# Side-chain swaps in a nanobody designed against an acyl-CoA thioesterase

The target is an acyl-CoA thioesterase from an Ignavibacteriota bacterium: MYSVEYKVMFSDTDPGGIMFFANYFKIAHFAYEQFFASFNLKKNYFQNDEFVIPIINSNGDFKAPVKFGDTIICGVFVEKIGTTSFTLNYELLVNDRIAAEIKTTHVFVKKSDFKKAELPEDLKECLKQHSI

The starting nanobody, numbered sequentially rather than by an antibody scheme, is: QVQLVESGGGLVQAGGSLRLSCAASGATFSTYIMTWFRQAPGKEREFVAAVSASGRLTTYLPSVKGRFTISRDNAKNTVYLQMSSLKPEDTAVYYCGGGPIGDAYKRSDYDYWGQGTQVTVSS

The two are predicted to dock like this:
């Protein structure tokens, strides 16, 4: 498991002063980027000429309001590792309560033909260390 | 000012059980990922188990999964490691650690560490 801190900005909130739901996914994606960076892999899987990792499905469960100035602790957990895909789970806390639960499914794809490819072994090993 | 104090170690026969506790003082750890590491003589400190801030999500070293259970009681500011089916290879000093951010596997990501408690499993 991996975690990051995110301070809620004024621009993250709607006219009612509460986090606009789409920004939970943006914050989860921020945590995902930091999570991959923490692997210290030789290859940058976000920025290369060979492949891309699109999200093909996402889910959100919004359990409590989040306000401007709140600090979110976002935990990132690997729920499932497939041959060409993986699923991440995110637990977003404000203080000691769960504010949101997010899930994303990612697919490993070659840029040359946009077809599914097997997860590289170095990436798969790192994901296995963080599996639920 | 912040202190983590492990307790509950001791000598136990193989197949036995122990419950380790990690009590925190000087700060509230309700938003922290809490982790147990262990170090056997002559070996590097190794990850054992971690629990999310909410207590909902846990992860384990593969060799202890199914035998050890990490849990937390945020009201008591305490983390537990219930160990069962203990083996001689589980003999080590057990340390708890806490940090609000970072990778539960990387000891360098942790802000706070305890002094450790000895667990010895005899055959």
């Amino acid at each position: 498991m991996y975690s990051v801190e995110y301070k809620v900005m004024f621009s993250d909130t709607d006219p009612g002063g509460i986090m606009f739901f789409a920004n939970y996914f943006k914050i989860a994606h921020f945590a995902y980027e930091q999570f991959f960076a923490s692997f210290n892999l030789k290859k940058n899987y976000f920025q290369n000429d060979e492949f891309v990792i699109p999200i093909i499905n996402s889910n959100g469960d919004f359990k409590a309001p989040v306000k401007f100035g709140d600090t979110i602790i976002c935990g990132v957990f690997v729920e499932k590792i497939g041959t060409t895909s993986f699923t991440l789970n995110y637990e977003l806390l404000v203080n000691d309560r769960i504010a949101a639960e997010i899930k994303t499914t990612h697919v490993f794809v070659k840029k040359s033909d946009f077809k599914k490819a097997e997860l590289p072994e170095d990436l798969k090993e790192c994901l296995k260390q963080h599996s639920i | 000012q912040v202190q983590l104090v492990e307790s509950g170690g001791g000598l136990v026969q193989a197949g036995g059980s122990l419950r380790l506790s990690c009590a925190a003082s000087g700060a509230t750890f309700s938003t922290y990922i809490m982790t147990w590491f262990r170090q056997a003589p002559g070996k590097e400190r190794e990850f054992v188990a971690a629990v999310s801030a909410s207590g909902r999500l846990t992860t384990y070293l593969p060799s202890v999964k199914g035998r050890f259970t990490i849990s937390r009681d945020n009201a008591k500011n305490t983390v537990y490691l219930q160990m069962s089916s203990l083996k001689p290879e589980d003999t080590a000093v057990y340390y708890c650690g806490g940090g609000p951010i970072g990778d539960a596997y990387k000891r360098s990501d942790y802000d706070y560490w305890g002094q450790g408690t000895q667990v010895t499993v005899s055959s």

All structures here are predicted, and every binding outcome is computed from them rather than measured.

Trial 1. A50F replaces the binder's Ala50, a CDR2 residue resting against the target's Met1. Seemingly, the variant's predicted affinity is lower than that of the running best, here the starting design. No reliable binding arrangement emerges. A phenyl ring probably needs more room than Met1 leaves, and Ala50 stays.

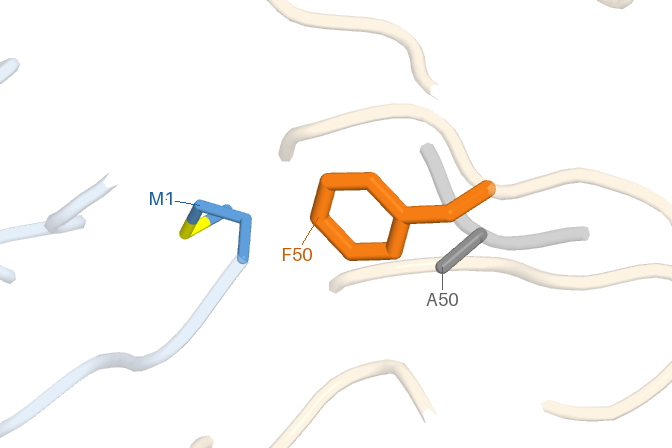
A50F beside the target's Met1, with the old side chain in gray, the new one in orange and target residues in blue. Here and below, any dashes link polar atoms that lie close in one sampled model; a bond that most other predictions lack is treated as absent in the text.

Trial 2. A53L enlarges Ala53 in the binder's CDR2, which only grazes the target's Leu93. Here's what the swap does in the prediction: it lowers affinity. The variant cannot be placed with confidence, so the cause is uncertain, but a light contact need not mean there is space to fill.

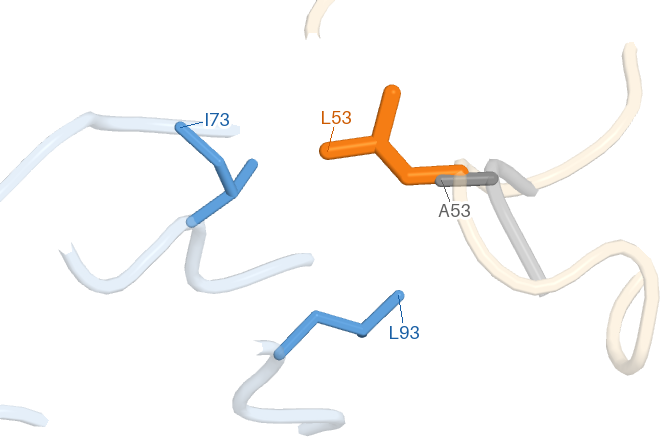
A53L with the target's Ile73 and Leu93.

Trial 3. D103W replaces Asp103 in the binder's CDR3, which lies against the target's Tyr2 and His130 and hydrogen-bonds to the histidine. Looking at D103W, the computed binding verdict is unfavorable. Its position on the target is unresolved. Tryptophan cannot accept a hydrogen bond as a carboxylate does, and its bulk may also count against it.

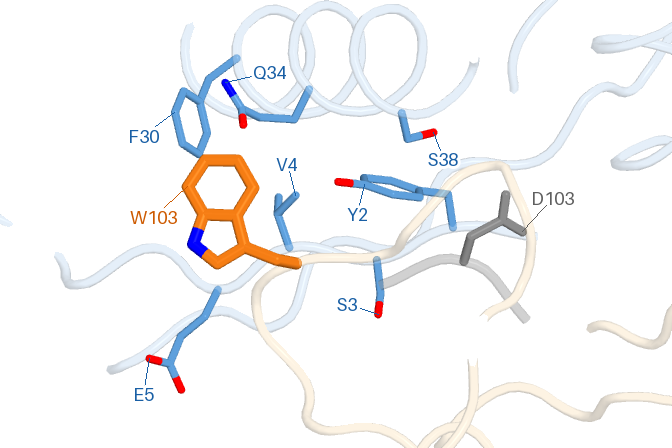
D103W laid onto the earlier design's pose, with target residues including Tyr2, Ser3 and Ser38.

Trial 4. G102Y adds a side chain to the binder's Gly102, whose CDR3 backbone hydrogen-bonds to that of the target's Ser3. The variant's modelled affinity appears lower than the running best's, and no dependable complex results. Glycine permits close approaches and unusual backbone angles, either of which this pairing may require.

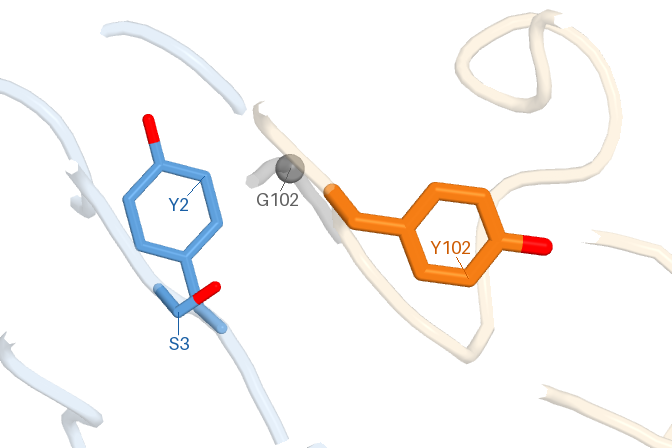
G102Y with the target's Tyr2 and Ser3.

Trial 5. S54G strips the side chain from Ser54 in the binder's CDR2, which hydrogen-bonds to the target's Glu91 and touches its Ile98. Here's the predicted effect: affinity drops. The model settles on no clear placement. Glycine gives up the hydroxyl and makes the loop more flexible, and either could be responsible.

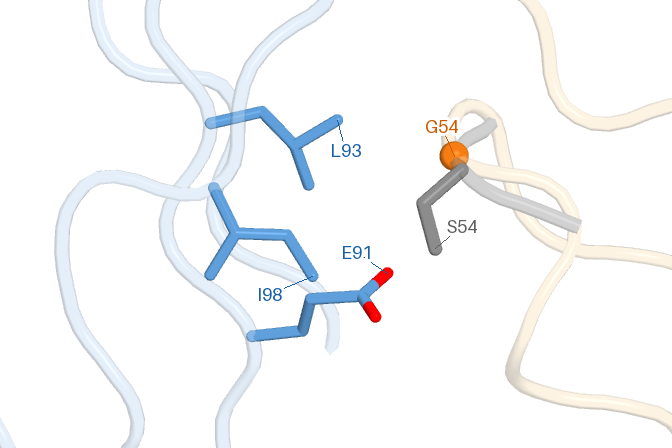
S54G laid onto the earlier design's pose, with the target's Glu91, Leu93 and Ile98.

Trial 6. T59W replaces the binder's Thr59, a CDR2 residue that contacts the target's Met1 and hydrogen-bonds to the backbone of its Ser131. For T59W, the predicted binding verdict is unfavorable, and the docking is uncertain. A large indole is unlikely to reproduce the short reach of threonine's hydroxyl to that backbone.

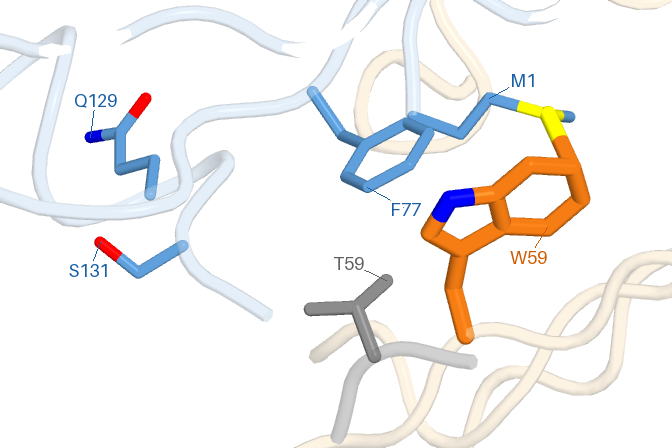
T59W with the target's Met1, Phe77, Gln129 and Ser131.

Trial 7. R56Y exchanges Arg56 in the binder's CDR2, which forms salt bridges with the target's Glu91 and Glu101. Seemingly, this variant's computed affinity is lower than the running best's. It has no trustworthy bound structure to inspect, but tyrosine is neutral, and losing a positive charge beside this acidic patch is a plausible cost.

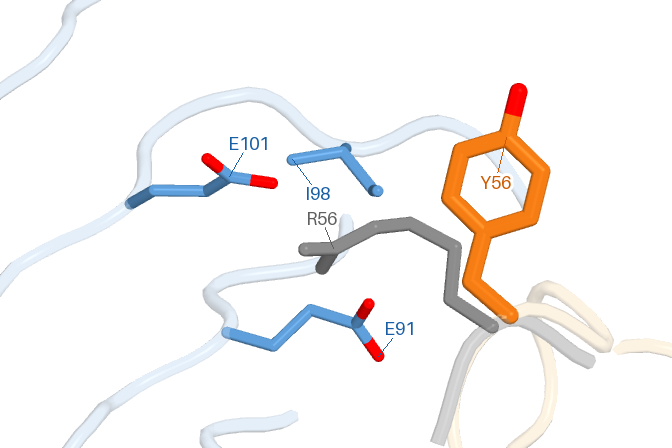
R56Y with the target's Glu91, Ile98 and Glu101.

Trial 8. T59K returns to the binder's Thr59, with its contact to the target's Met1 and hydrogen bond to the Ser131 backbone. Here's what lysine does in the model: it lowers affinity. The placement is again doubtful. Lysine and tryptophan differ greatly, but both are longer than threonine and lack its hydroxyl, suggesting that this site suits a compact hydrogen-bonding residue.

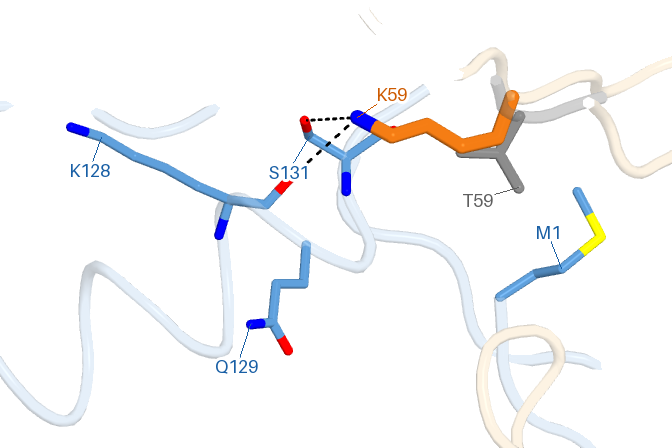
T59K with the target's Met1, Lys128, Gln129 and Ser131.

Trial 9. L57Y replaces Leu57 in the binder's CDR2, which sits against the target's Phe77 and Glu91. Looking at L57Y, the predicted binding verdict is strongly favorable, and the variant becomes the running best. Tyr57 keeps both neighbors and reaches the target's Ile132, so its ring probably covers this partly hydrophobic surface more fully. Elsewhere, the binder's Ser30 meets the target's Asp96. The gain comes despite apparent costs: the binder's Ser52 and Arg56 lose their polar bonds to Glu91, and Arg56 nears the target's like-charged Lys63.

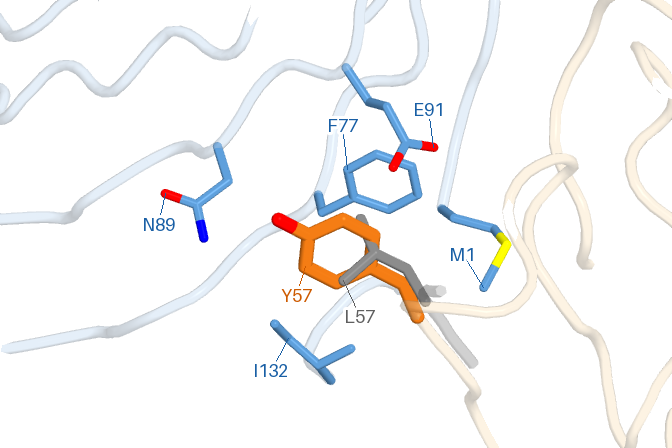
L57Y with the target's Met1, Phe77, Asn89, Glu91 and Ile132.

Trial 10. I33T puts a smaller, more polar residue at Ile33 in the binder's CDR1, next to the target's Met1. The variant's predicted affinity seems higher than the running best's, so Thr33 is carried forward with Tyr57. Threonine still touches Met1, while the binder's Pro100 loses a backbone hydrogen bond to the target's Ser3 and its Ala104 loses side-on contact with Met1. These changes do not explain the gain, though relief of crowding is possible.

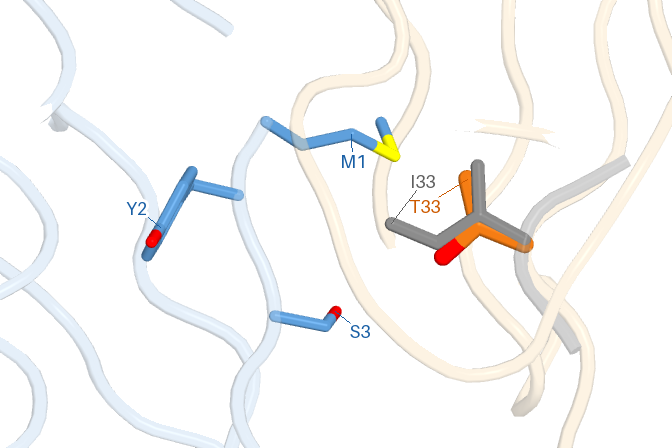
I33T with the target's Met1, Tyr2 and Ser3.

Trial 11. Y105L replaces Tyr105 in the binder's CDR3, which leans on the target's Gln129. Here's what Y105L is predicted to do: it raises affinity, and it joins the running best. Leu105 touches both Gln129 and the target's His130, so a shorter, branched side chain may nestle better against this helix. The binder's Ser54 and Thr59 meanwhile lose contact with the target's Ile98 and Ile132, respectively.

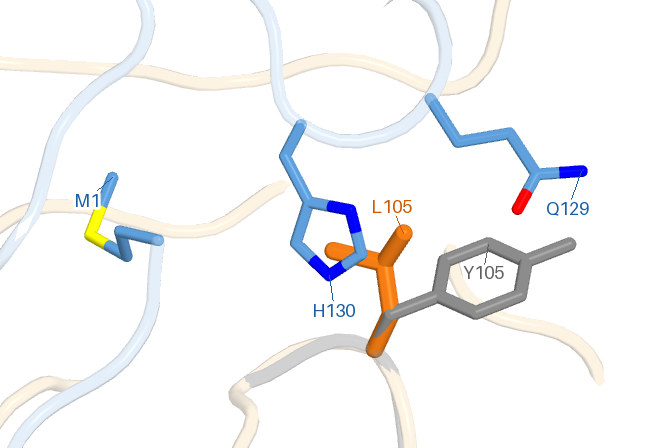
Y105L with the target's Met1, Gln129 and His130.

Trial 12. G102D puts an acidic side chain on the binder's Gly102, still paired backbone to backbone with the target's Ser3. For this swap, the computed binding verdict is strongly unfavorable, with no credible docked arrangement. Since aspartate and tyrosine both fare poorly here, the problem is probably having a side chain at all.

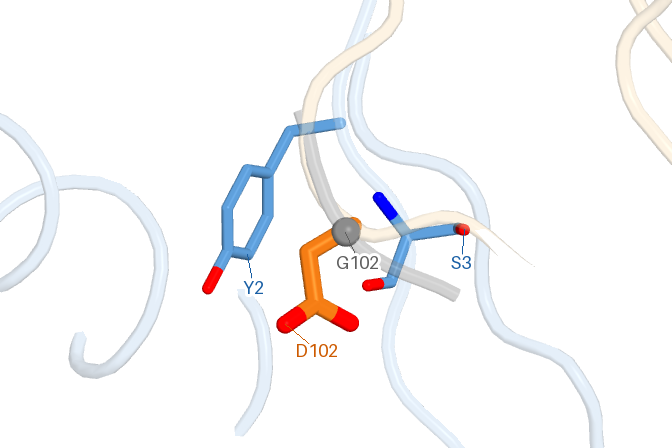
G102D with the target's Tyr2 and Ser3.

Trial 13. S52R lengthens Ser52 in the binder's CDR2, which now touches only the target's Phe77. Seemingly, the variant's modelled affinity is lower than the running best's. Arg52 itself looks well connected, touching the target's Phe77 and Leu93, forming a salt bridge with Glu91, and hydrogen-bonding to Ser3 and the backbones of Ile73 and Glu91. The binder's Ser54 and Arg56 gain contacts too. However, its Thr33 and Ala50 lose the target's Met1, and Tyr57 loses a hydrogen bond that it makes to the target's Asn89 in the running best. Fitting arginine in apparently disturbs more valuable interactions.

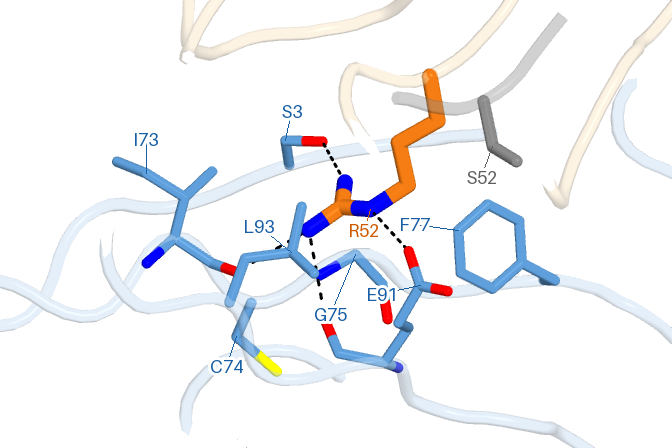
S52R with target residues including Ser3, Ile73, Phe77, Glu91 and Leu93.

Trial 14. S52A removes the hydroxyl from the same binder serine, beside the target's Phe77. Here's what this does in the prediction: it leaves affinity about unchanged, and the running best keeps Ser52. Alanine preserves the Phe77 contact. Taken with the arginine result, this suggests that small size matters more here than hydrogen bonding.

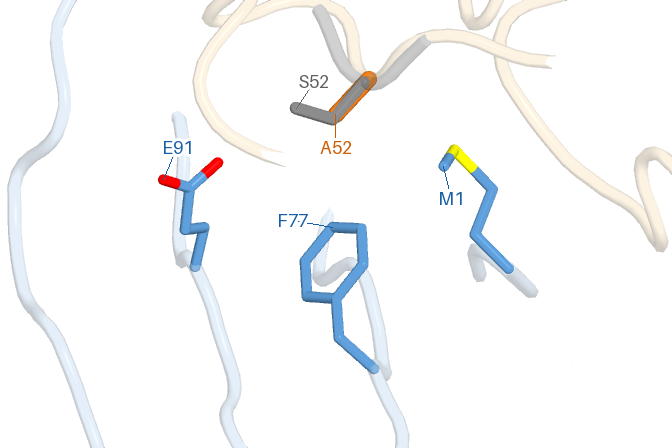
S52A with the target's Met1, Phe77 and Glu91.

Trial 15. D103F replaces the binder's Asp103, which still contacts the target's Tyr2 and hydrogen-bonds to its His130. Looking at D103F, the predicted binding verdict is strongly unfavorable. As with tryptophan, no convincing complex is found. Aromatic neighbors might seem to invite another ring, but both results point toward a need for a small hydrogen-bond acceptor.

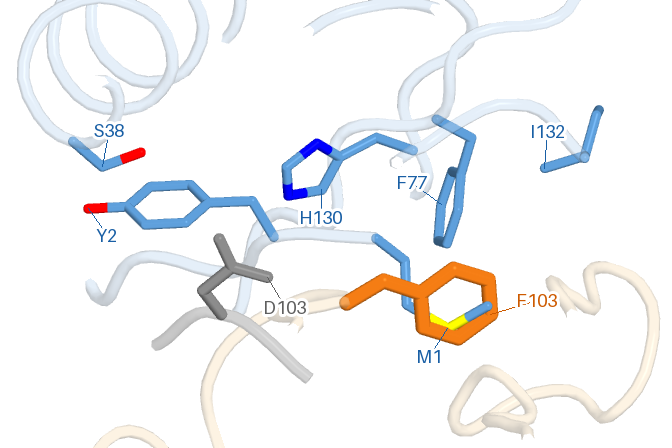
D103F laid onto the earlier design's pose, with target residues including Tyr2, Ser38 and His130.

Trial 16. I101W enlarges Ile101 in the binder's CDR3, which lies along the target's strand at Ser3, Val4 and Glu5. The variant's computed affinity appears far lower than the running best's. Trp101 retains those neighbors and adds the target's Ile73, while the binder's Ser30 touches the target's Asp96. The contacts do not account for the drop, though a bulky ring might strain the adjacent backbone pairing.

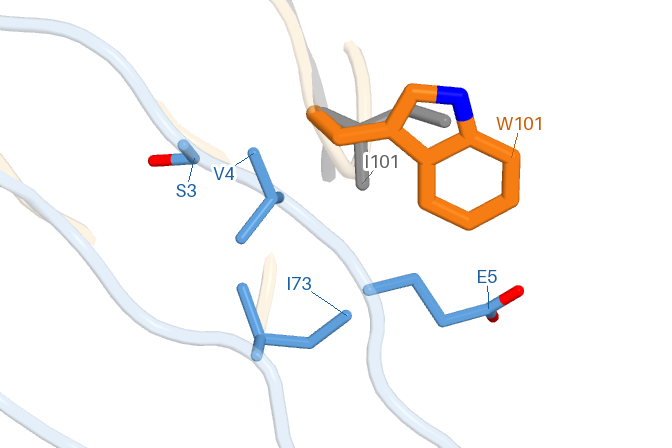
I101W with the target's Ser3, Val4, Glu5 and Ile73.

Trial 17. Y57W replaces the binder's Tyr57, which covers the target's Phe77, Glu91 and Ile132 and hydrogen-bonds to its Asn89. Here's the modelled effect: it lowers affinity. Trp57 spreads as far as the target's Glu79 and hydrogen-bonds to Glu91 instead of Asn89. The binder's Ser30 and Lys65 also reach the target's Asp96 and Ile132 backbone, respectively. With leucine and tryptophan both behind it, tyrosine seems to offer the best match of size and hydrogen-bond geometry.

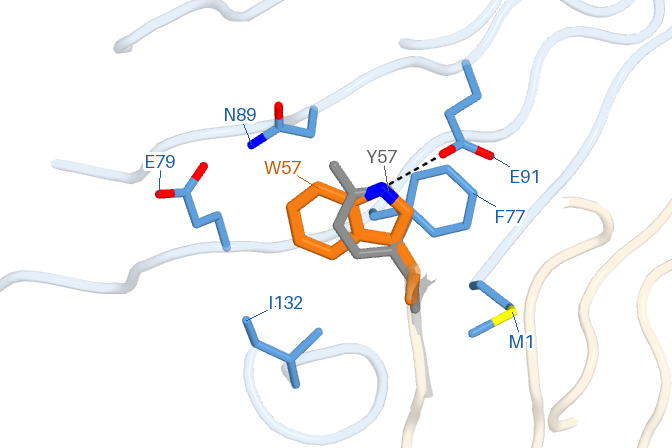
Y57W with target residues including Phe77, Glu79, Asn89, Glu91 and Ile132.

Trial 18. I101F puts a phenyl ring in place of the binder's Ile101, alongside the target's Ser3, Val4 and Glu5. For I101F, the predicted binding verdict is strongly unfavorable. Phe101 gains the target's Ile73 but loses Ser3, and the binder's Ala104 regains its side-on contact with the target's Met1. Tryptophan keeps Ser3 and also fares badly, so that loss cannot be the shared cause. More likely, branched isoleucine fits this strand in a way that broad rings do not.

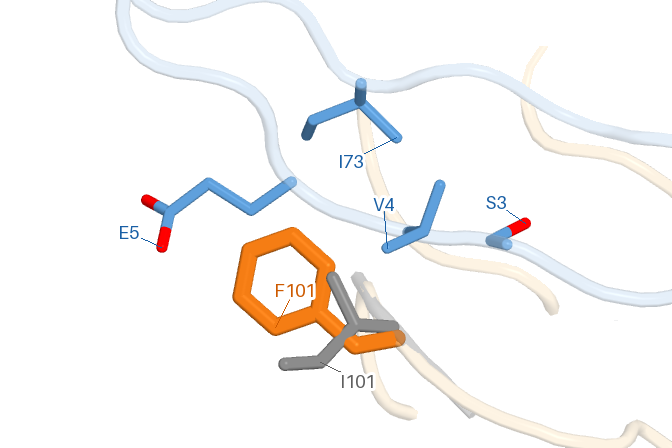
I101F with the target's Ser3, Val4, Glu5 and Ile73.

The best design overall carries L57Y, I33T and Y105L. It has a confidently modelled interface and is predicted to bind far better than the start. Its sequence is: QVQLVESGGGLVQAGGSLRLSCAASGATFSTYTMTWFRQAPGKEREFVAAVSASGRYTTYLPSVKGRFTISRDNAKNTVYLQMSSLKPEDTAVYYCGGGPIGDALKRSDYDYWGQGTQVTVSS

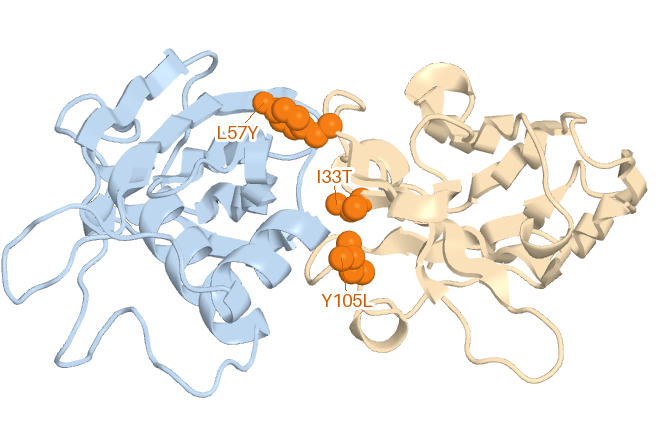
The whole final complex, with the target in pale blue, the binder in pale orange and the side chains that differ from the start as orange spheres.

The predictions favor a binder whose CDR3 follows the target's N-terminal strand, with branched Ile101, glycine at 102 for the backbone pairing with Ser3, and Asp103 bonded to the target's His130. Leucine is preferred to tyrosine at binder position 105, against Gln129 and His130. The binder's Ala104 and Lys106 also hydrogen-bond to the target's backbone at Met1 and Ser38, though neither is varied here.

In CDR2, the predictions favor Tyr57 across the target's Phe77, Ile132 and Asn89, supported by Ser54 bonding to Glu91, positively charged Arg56 facing Glu101, and compact Thr59 reaching the Ser131 backbone. Small side chains suit the neighboring binder positions: threonine at 33 and alanine at 50 beside the target's Met1, serine or alanine at 52, and alanine at 53.

They argue against added bulk at binder positions 50, 52, 53 and 59, aromatic rings at 101 and 103, side chains at 102, and removing the hydroxyl at 54 or the charge at 56. On this target, extra contacts alone are a poor guide to predicted affinity, and a close fit that preserves the surrounding interactions appears to matter more.